# Mutations in an antibody Fv against a multiubiquitin domain-containing protein

The target was a multiubiquitin domain-containing protein from Actinomycetes, possibly a single domain of it.

Target sequence: MTATRTEPLAGSERQKEKDFVIVVNGVQHDLESAILHYEELVAIAFPVPPAPDTRYTVTYRKAKDPNHEGSLAPGQWVEVKKKGTIINVKTTNRS

Starting Fv, heavy (HC) and light (LC) variable domains: VH: QVQLQETGGGLVQPGASMKLSCKASGFTIGDYNIYWVRQRPGQGLEWVAWITPGDGVTDYNDKVKGRATITRDTSSNTAYLQMSSLTSEDTAVYYCARYNLYLDYWGQGTTVTVSS VL: DIVLTQTPLTLPVSPGQRATISCRASQSLSRTILTFLQWYQQKPGQPPKLLVYWNNNLASGVPARFSGSGSGTDFTLTIHPVEPEDFATYFCQQSLFGRFTFGGGTKLEIK

A model of the two together, with the target as the first chain:
Amino acid sequence: MTATRTEPLAGSERQKEKDFVIVVNGVQHDLESAILHYEELVAIAFPVPPAPDTRYTVTYRKAKDPNHEGSLAPGQWVEVKKKGTIINVKTTNRS
Amino acid sequence: QVQLQETGGGLVQPGASMKLSCKASGFTIGDYNIYWVRQRPGQGLEWVAWITPGDGVTDYNDKVKGRATITRDTSSNTAYLQMSSLTSEDTAVYYCARYNLYLDYWGQGTTVTVSS
Amino acid sequence: DIVLTQTPLTLPVSPGQRATISCRASQSLSRTILTFLQWYQQKPGQPPKLLVYWNNNLASGVPARFSGSGSGTDFTLTIHPVEPEDFATYFCQQSLFGRFTFGGGTKLEIK
Repeated sequence: MTATRTEPLAGSERQKEKDFVIVVNGVQHDLESAILHYEELVAIAFPVPPAPDTRYTVTYRKAKDPNHEGSLAPGQWVEVKKKGTIINVKTTNRS
Repeated sequence: QVQLQETGGGLVQPGASMKLSCKASGFTIGDYNIYWVRQRPGQGLEWVAWITPGDGVTDYNDKVKGRATITRDTSSNTAYLQMSSLTSEDTAVYYCARYNLYLDYWGQGTTVTVSS
Repeated sequence: DIVLTQTPLTLPVSPGQRATISCRASQSLSRTILTFLQWYQQKPGQPPKLLVYWNNNLASGVPARFSGSGSGTDFTLTIHPVEPEDFATYFCQQSLFGRFTFGGGTKLEIK
């Protein structure tokens, strides 16, 4: 939702709707915000962490322009489109 | 045994440069964000710089931007912090730390004293 | 930069009592899924030790007497009961957007 004007409707919470639909590891998620941090995407994909020092690789495609695809490092974030952004999160255990 | 070991501290004169090393063992340094965090005497902690895994994107605290450079050398499994134009405000213990989802391992620190 | 303000600066307590340390952020640390607030313990001559990550998750090996709580801009570290080994300095830290900042610290002292 592009809320360019904040004219409040009586009792309306339009900004609180889940306007963004993404796919993480093949599973659909409905979200309230276009901005998703590396750490949040890891938590979505692996809500119960596999091991304490597990390393994660986060990649995305069909994200919002101009950087519609790429990878995230820890501390980075991606802006997603309202629909169609695809996220993959993979683990690599410490060897 | 994941470990980080900082070296390169010591007494330096104002206006001089320094290069600190952070040797990693038990993991590959290029696979994680590496942070430099410093602590001035009797004070709190201050982030200095970080470098990302893989492509090596960097960022710096505004207080050191323009005079600090974080790098890494995957062949020696070592990260570096180089700073120039040192002042007494740079006197601190410098830590390197590994970030995965939070700062999970810290070195013991190396002390830099800018003389006066 | 996100400013973290800790209170009190010094907290005298006796072993067995409850210690409560406050951290206030200049902007919300709560995002869609996570809250980007950590707590560290530091003893003289040592690096910081992680106690709590993402507001309320205990780090591995941290005793259950430590707990984090709060949301948005207001956060609390609670130690109950305080043990003799807990006298140290405590820092909050935010990890939003990778440009970490730390609170000024709260020194927990024996009363």

The site comprised helical residues Y38, E39, E40, V42, A43 and I44, strand residues L31, I35, L36, H37, R55, Y56 and W77, and loop residues E32, S33, D53, A73, P74, G75 and R94. Binder residues are prefixed HC or LC and numbered sequentially along each chain; unprefixed residues are the target's.

All structures and outcomes were computed, and none was tested experimentally. Each step mutated the reference, the best design so far, and was compared with it.

## Step 1: LC F36S

LC F36, in CDR-L1, packed against H37, E39 and E40. With serine there, predicted binding was diminished. LC S36 made no steady contact, and the backbone of LC T32, I33 and L34 lost its hydrogen bonds to E40, while LC R31 engaged I35 and E40. A large hydrophobic side chain probably helped seat this loop.

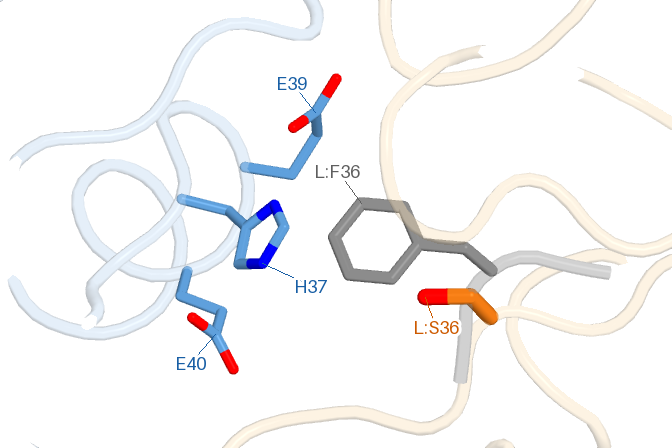
LC F36S beside H37, E39 and E40, with the old side chain gray, the new one orange and target residues blue. Throughout, dashed lines are the polar contacts of just the one model drawn; a bond that most other predictions lack is treated as absent in the text.

## Step 2: HC G26N

HC G26, in CDR-H1, hydrogen-bonded to R94 through its backbone. Modelling asparagine there suggested essentially unchanged binding, and the reference stayed. HC N26 had no lasting contact, so that bond apparently mattered little.

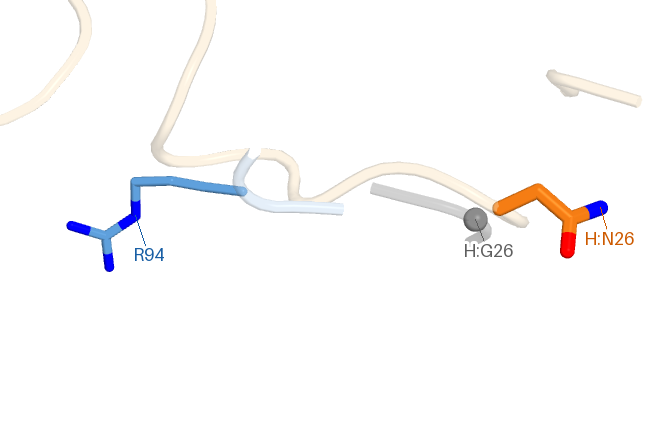
HC G26N with target R94.

## Step 3: HC Y99N + LC I33M

HC Y99, in CDR-H3, hydrogen-bonded to E39 and lay against P74. LC I33, in CDR-L1, touched E40 and I44 and bonded to E40 through its backbone. Introducing both mutations sharply lowered predicted affinity. The complex could not be modelled reliably, leaving no contacts to interpret and no way to divide the blame.

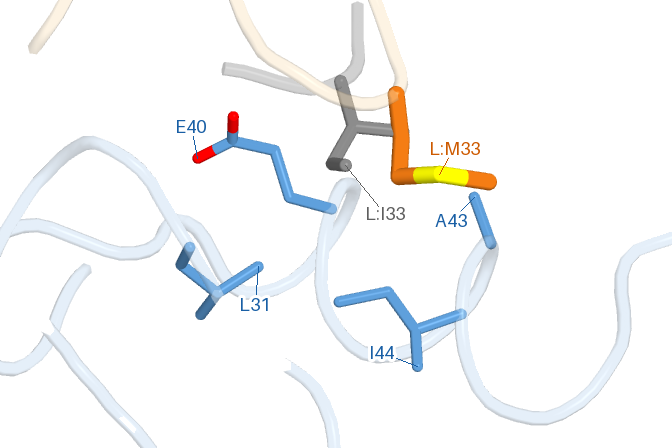
LC I33M with target L31, E40, A43 and I44.

## Step 4: HC Y99G

This mutation removed the tyrosine linking E39 and P74, with no other change. The model expected binding to fall steeply, and again found no trustworthy arrangement. The ring and its hydroxyl probably anchored the Fv between the helix and the P74 loop.

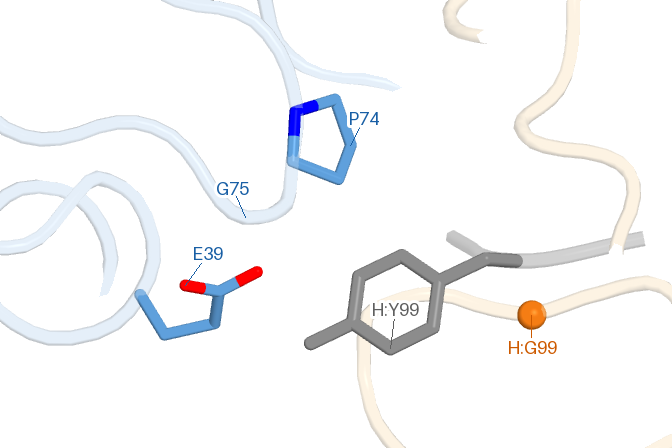
HC Y99G with target E39, P74 and G75.

## Step 5: LC L34N

LC L34, in CDR-L1, rested on E39, E40 and A43 and made a backbone hydrogen bond to E40. The predicted result of changing it to asparagine was a decline. LC N34 kept only A43, LC T32 and I33 also lost their bonds to E40, and LC R31 again engaged I35 and E40. A polar side chain seemed a poor match for the helix's methyl and methylene groups.

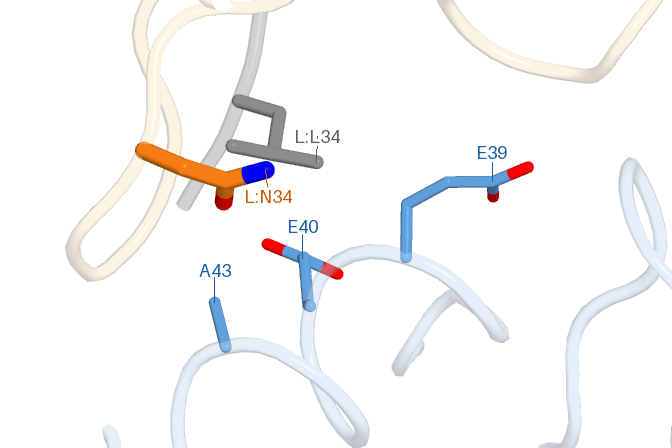
LC L34N with target E39, E40 and A43.

## Step 6: HC T52W + LC L34H

HC T52, in CDR-H2, only grazed A73, while LC L34 sat on E39, E40 and A43. In the double variant, modelled binding was weaker than in the reference. HC W52 reached G75 and Q76, but LC H34 touched only E40, and the neighbouring backbone bonds to E40 disappeared. The resemblance to step 5 pointed to the lost leucine, though neither mutation was tried alone.

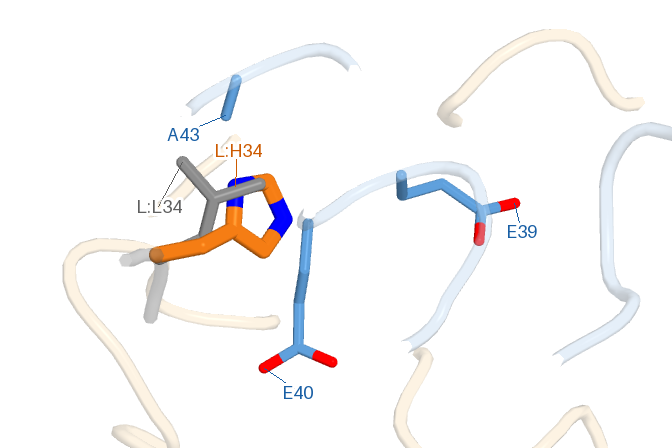
LC L34H with target E39, E40 and A43, the old binder overlaid on the new pose.

## Step 7: LC F36L

Leucine replaced the ring that covered H37, E39 and E40. Predicted binding was roughly preserved, and the reference stayed. The Fv shifted: LC L36 touched only H37, and LC I33 traded its packing on E40 and I44 for L31. LC T32 lost its bond to E40, but LC I33 and L34 kept theirs. Leucine was apparently large enough to support the loop.

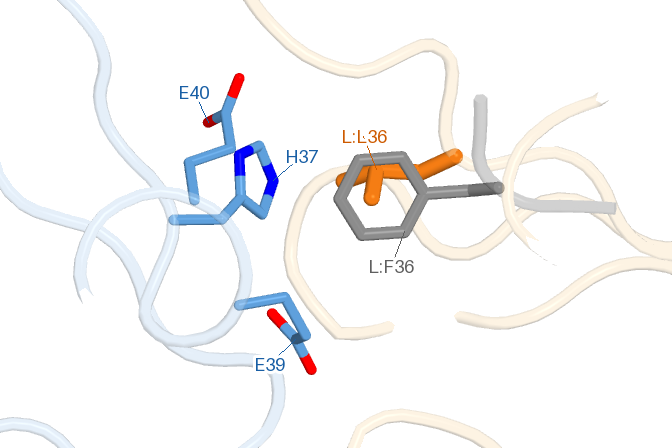
LC F36L with target H37, E39 and E40.

## Step 8: HC N100W

HC N100, in CDR-H3, hydrogen-bonded to the backbone of T54. Modelling tryptophan there suggested poorer binding. Yet HC W100 also bonded to T54 and added packing on T54, R55 and P74, so the contacts did not explain the loss. Its bulk may have strained the loop.

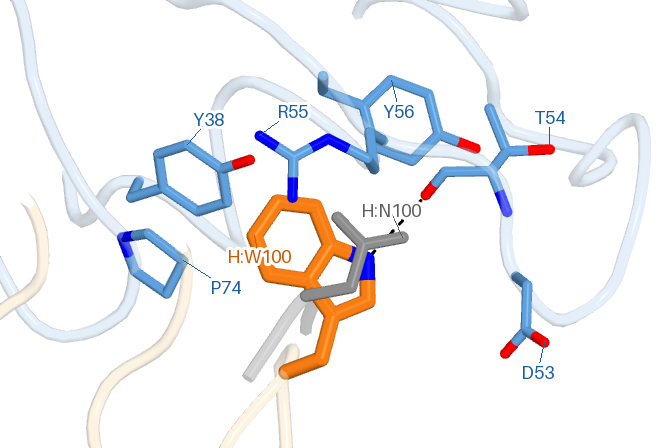
HC N100W with target Y38, D53, T54, R55, Y56 and P74.

## Step 9: LC F36V

Valine took the place of the phenylalanine over H37, E39 and E40. Introducing it lowered predicted affinity. As with serine, the side chain lost steady contact, CDR-L1 lost its backbone bonds to E40, and LC R31 engaged I35 and E40. Hydrophobicity alone seemed insufficient without the reach of leucine or phenylalanine.

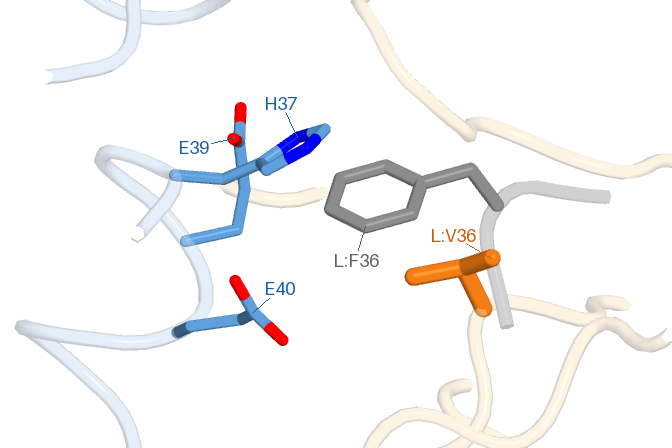
LC F36V with target H37, E39 and E40.

## Step 10: HC N100G

Glycine replaced the asparagine that bonded to the T54 backbone. The model expected binding to rise, and this variant became the reference. HC G100 merely brushed Y38 and P74, so extra room or backbone freedom between HC Y99 and L101 was the likelier benefit. HC D104 came near the like-charged D53, but it had also done so in neutral and weaker variants.

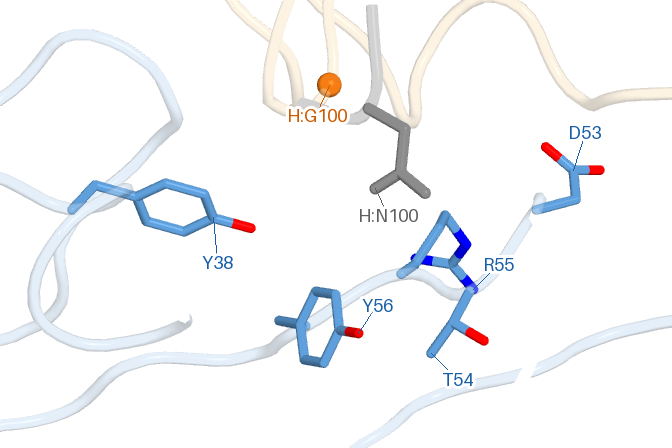
HC N100G with target Y38, D53, T54, R55 and Y56.

## Step 11: LC R31G

LC R31, in CDR-L1, made only marginal contact with H37 and E40. Changing it to glycine brought a predicted improvement, and the mutation was carried forward. LC G31 just grazed E40, so no new contact explained the gain. The arginine had engaged E40 in several variants that lost backbone bonds there, and may have competed with that arrangement.

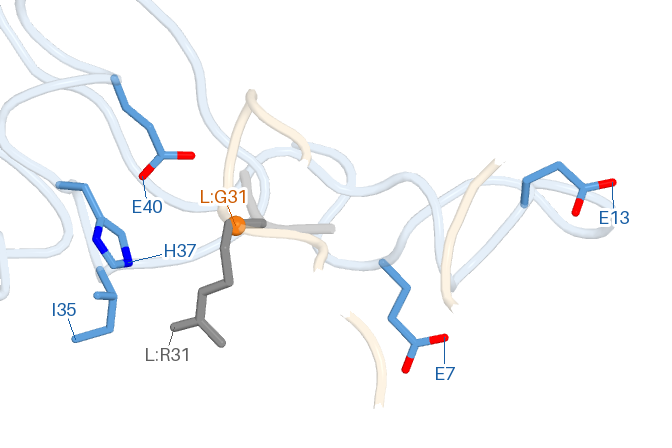
LC R31G with target E7, E13, I35, H37 and E40.

## Step 12: LC F97G

LC F97, in CDR-L3, lay against H37 and W77. In the glycine variant, computed binding was about as strong as in the reference, which was retained. LC G97 hardly reached H37, G75 or W77, suggesting that this aromatic packing contributed little.

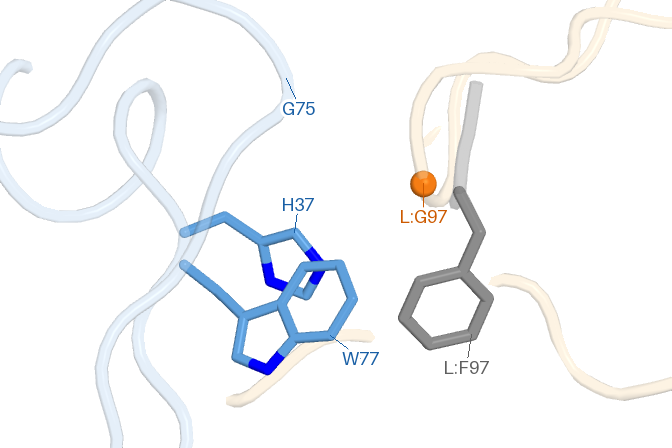
LC F97G with target H37, G75 and W77.

## Step 13: HC V57N

HC V57, in CDR-H2, had no steady contact with the target. With asparagine, predicted binding was about the same, and the mutation was not kept. HC N57 was equally uninvolved, as expected of a position outside the interface.

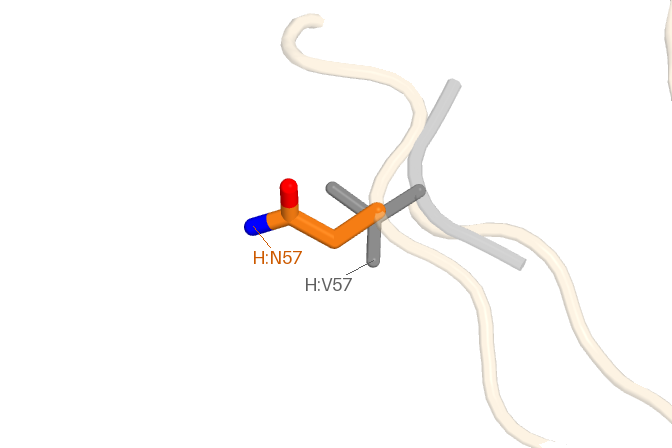
HC V57N, with no target residue near enough to draw.

## Step 14: HC Y99V + LC T32V

HC Y99 bonded to E39 and packed on E39 and P74. LC T32, in CDR-L1, touched L31, S33 and L36, and bonded to the I35 backbone and, through its own backbone, to E40. Modelling both valines suggested poorer binding. HC V99 lost steady contact, LC F36 left E39, and LC V32, lacking a hydroxyl, lost only the I35 bond. Step 4 made the tyrosine the likelier cause, but both losses could have contributed.

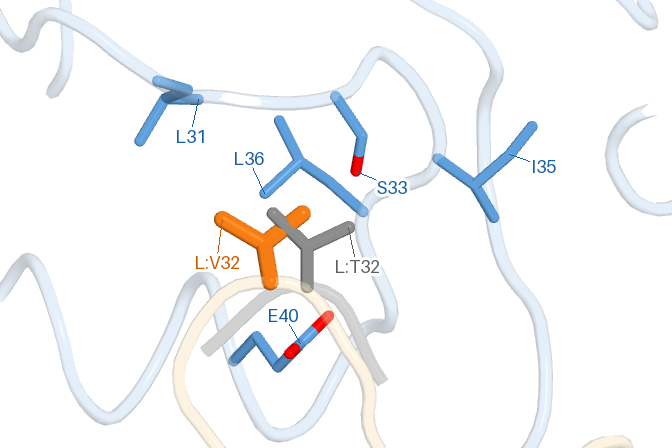
LC T32V with target L31, S33, I35, L36 and E40.

## Step 15: HC D31G

HC D31, in CDR-H1, packed on R55. Introducing glycine left predicted affinity about level, and the reference stayed. HC G31 scarcely touched R55, so the aspartate seemed dispensable despite its complementary charge.

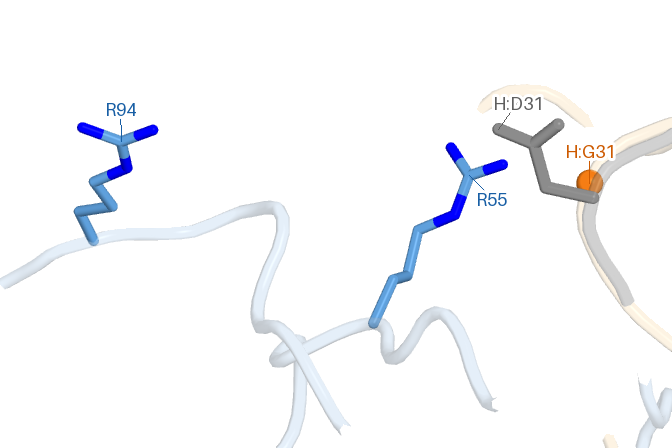
HC D31G with target R55 and R94.

## Step 16: HC P53A + LC I33V

HC P53, in CDR-H2, rested on A73. LC I33 touched E40 and I44 and made a backbone bond to E40. For this pair, the model expected binding to rise, and both mutations were kept. LC V33 retained the isoleucine's contacts, HC A53 only skimmed A73 and P74, and HC N33 gained packing on P74. Smaller residues may have allowed a closer fit, but neither could be credited separately.

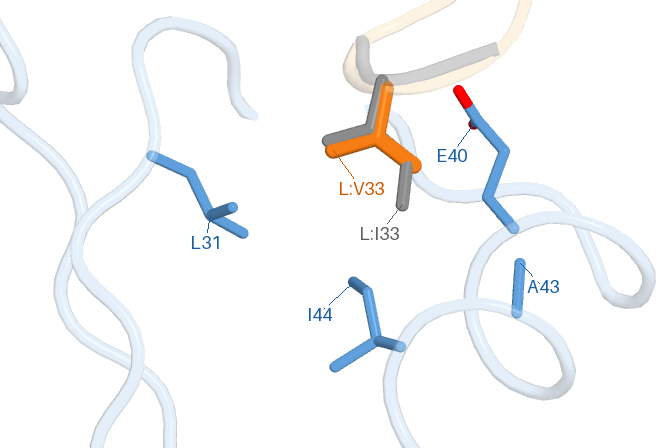
LC I33V with target L31, E40, A43 and I44.

## Step 17: HC N33A

HC N33, in CDR-H1, packed on P74 and hydrogen-bonded to its backbone. The predicted result of changing it to alanine was no real change, so the reference stood. HC A33 made little contact with P74, but HC W50 and Y99 now touched G75 and LC F97 touched I35, perhaps compensating.

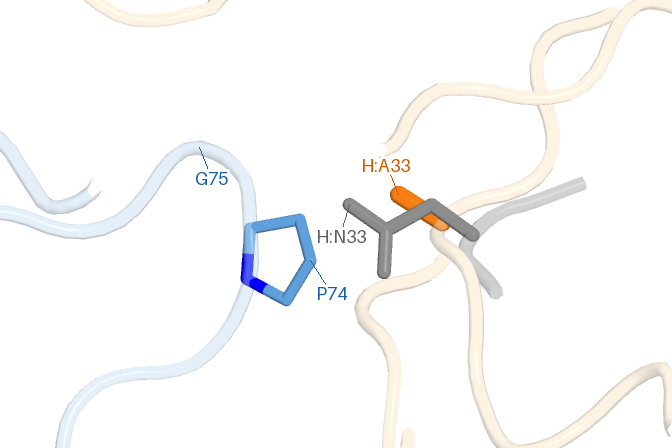
HC N33A with target P74 and G75.

## The final design and what the target favored

The best design came from step 16 and carried HC P53A + HC N100G + LC R31G + LC I33V. It was predicted to bind far better than the start, with a confidently modelled interface.

Final sequence: VH: QVQLQETGGGLVQPGASMKLSCKASGFTIGDYNIYWVRQRPGQGLEWVAWITAGDGVTDYNDKVKGRATITRDTSSNTAYLQMSSLTSEDTAVYYCARYGLYLDYWGQGTTVTVSS VL: DIVLTQTPLTLPVSPGQRATISCRASQSLSGTVLTFLQWYQQKPGQPPKLLVYWNNNLASGVPARFSGSGSGTDFTLTIHPVEPEDFATYFCQQSLFGRFTFGGGTKLEIK

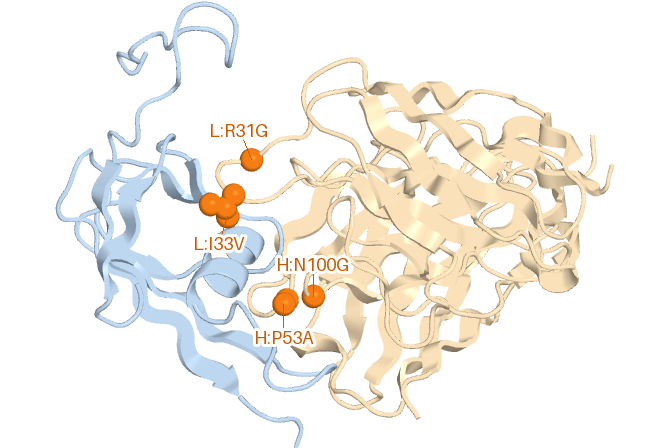
The final complex, target pale blue and binder pale orange, with side chains that differ from the start as orange spheres.

The predictions favored a binder built around E39 and E40. Tyrosine at HC 99 bonded to E39 and reached P74, and every variant lacking it fared worse. CDR-L1 presented the backbone of LC 32 to 34 to E40, apparently supported by leucine at LC 34 and phenylalanine or leucine at LC 36. Threonine at LC 32 added a bond to I35, and valine at LC 33 sufficed to cover I44. HC L101 on the helix, LC W54 on E39, and HC Y32 and R98 at D53 also made contact in the final design but were never varied.

Glycine was preferred at HC 100 and LC 31, while the contacts of HC G26, D31 and N33 and LC F97 were individually expendable. The predictions argued against replacing HC Y99, placing a bulky residue at HC 100, using a polar one at LC 34, or shortening LC 36 to valine or serine.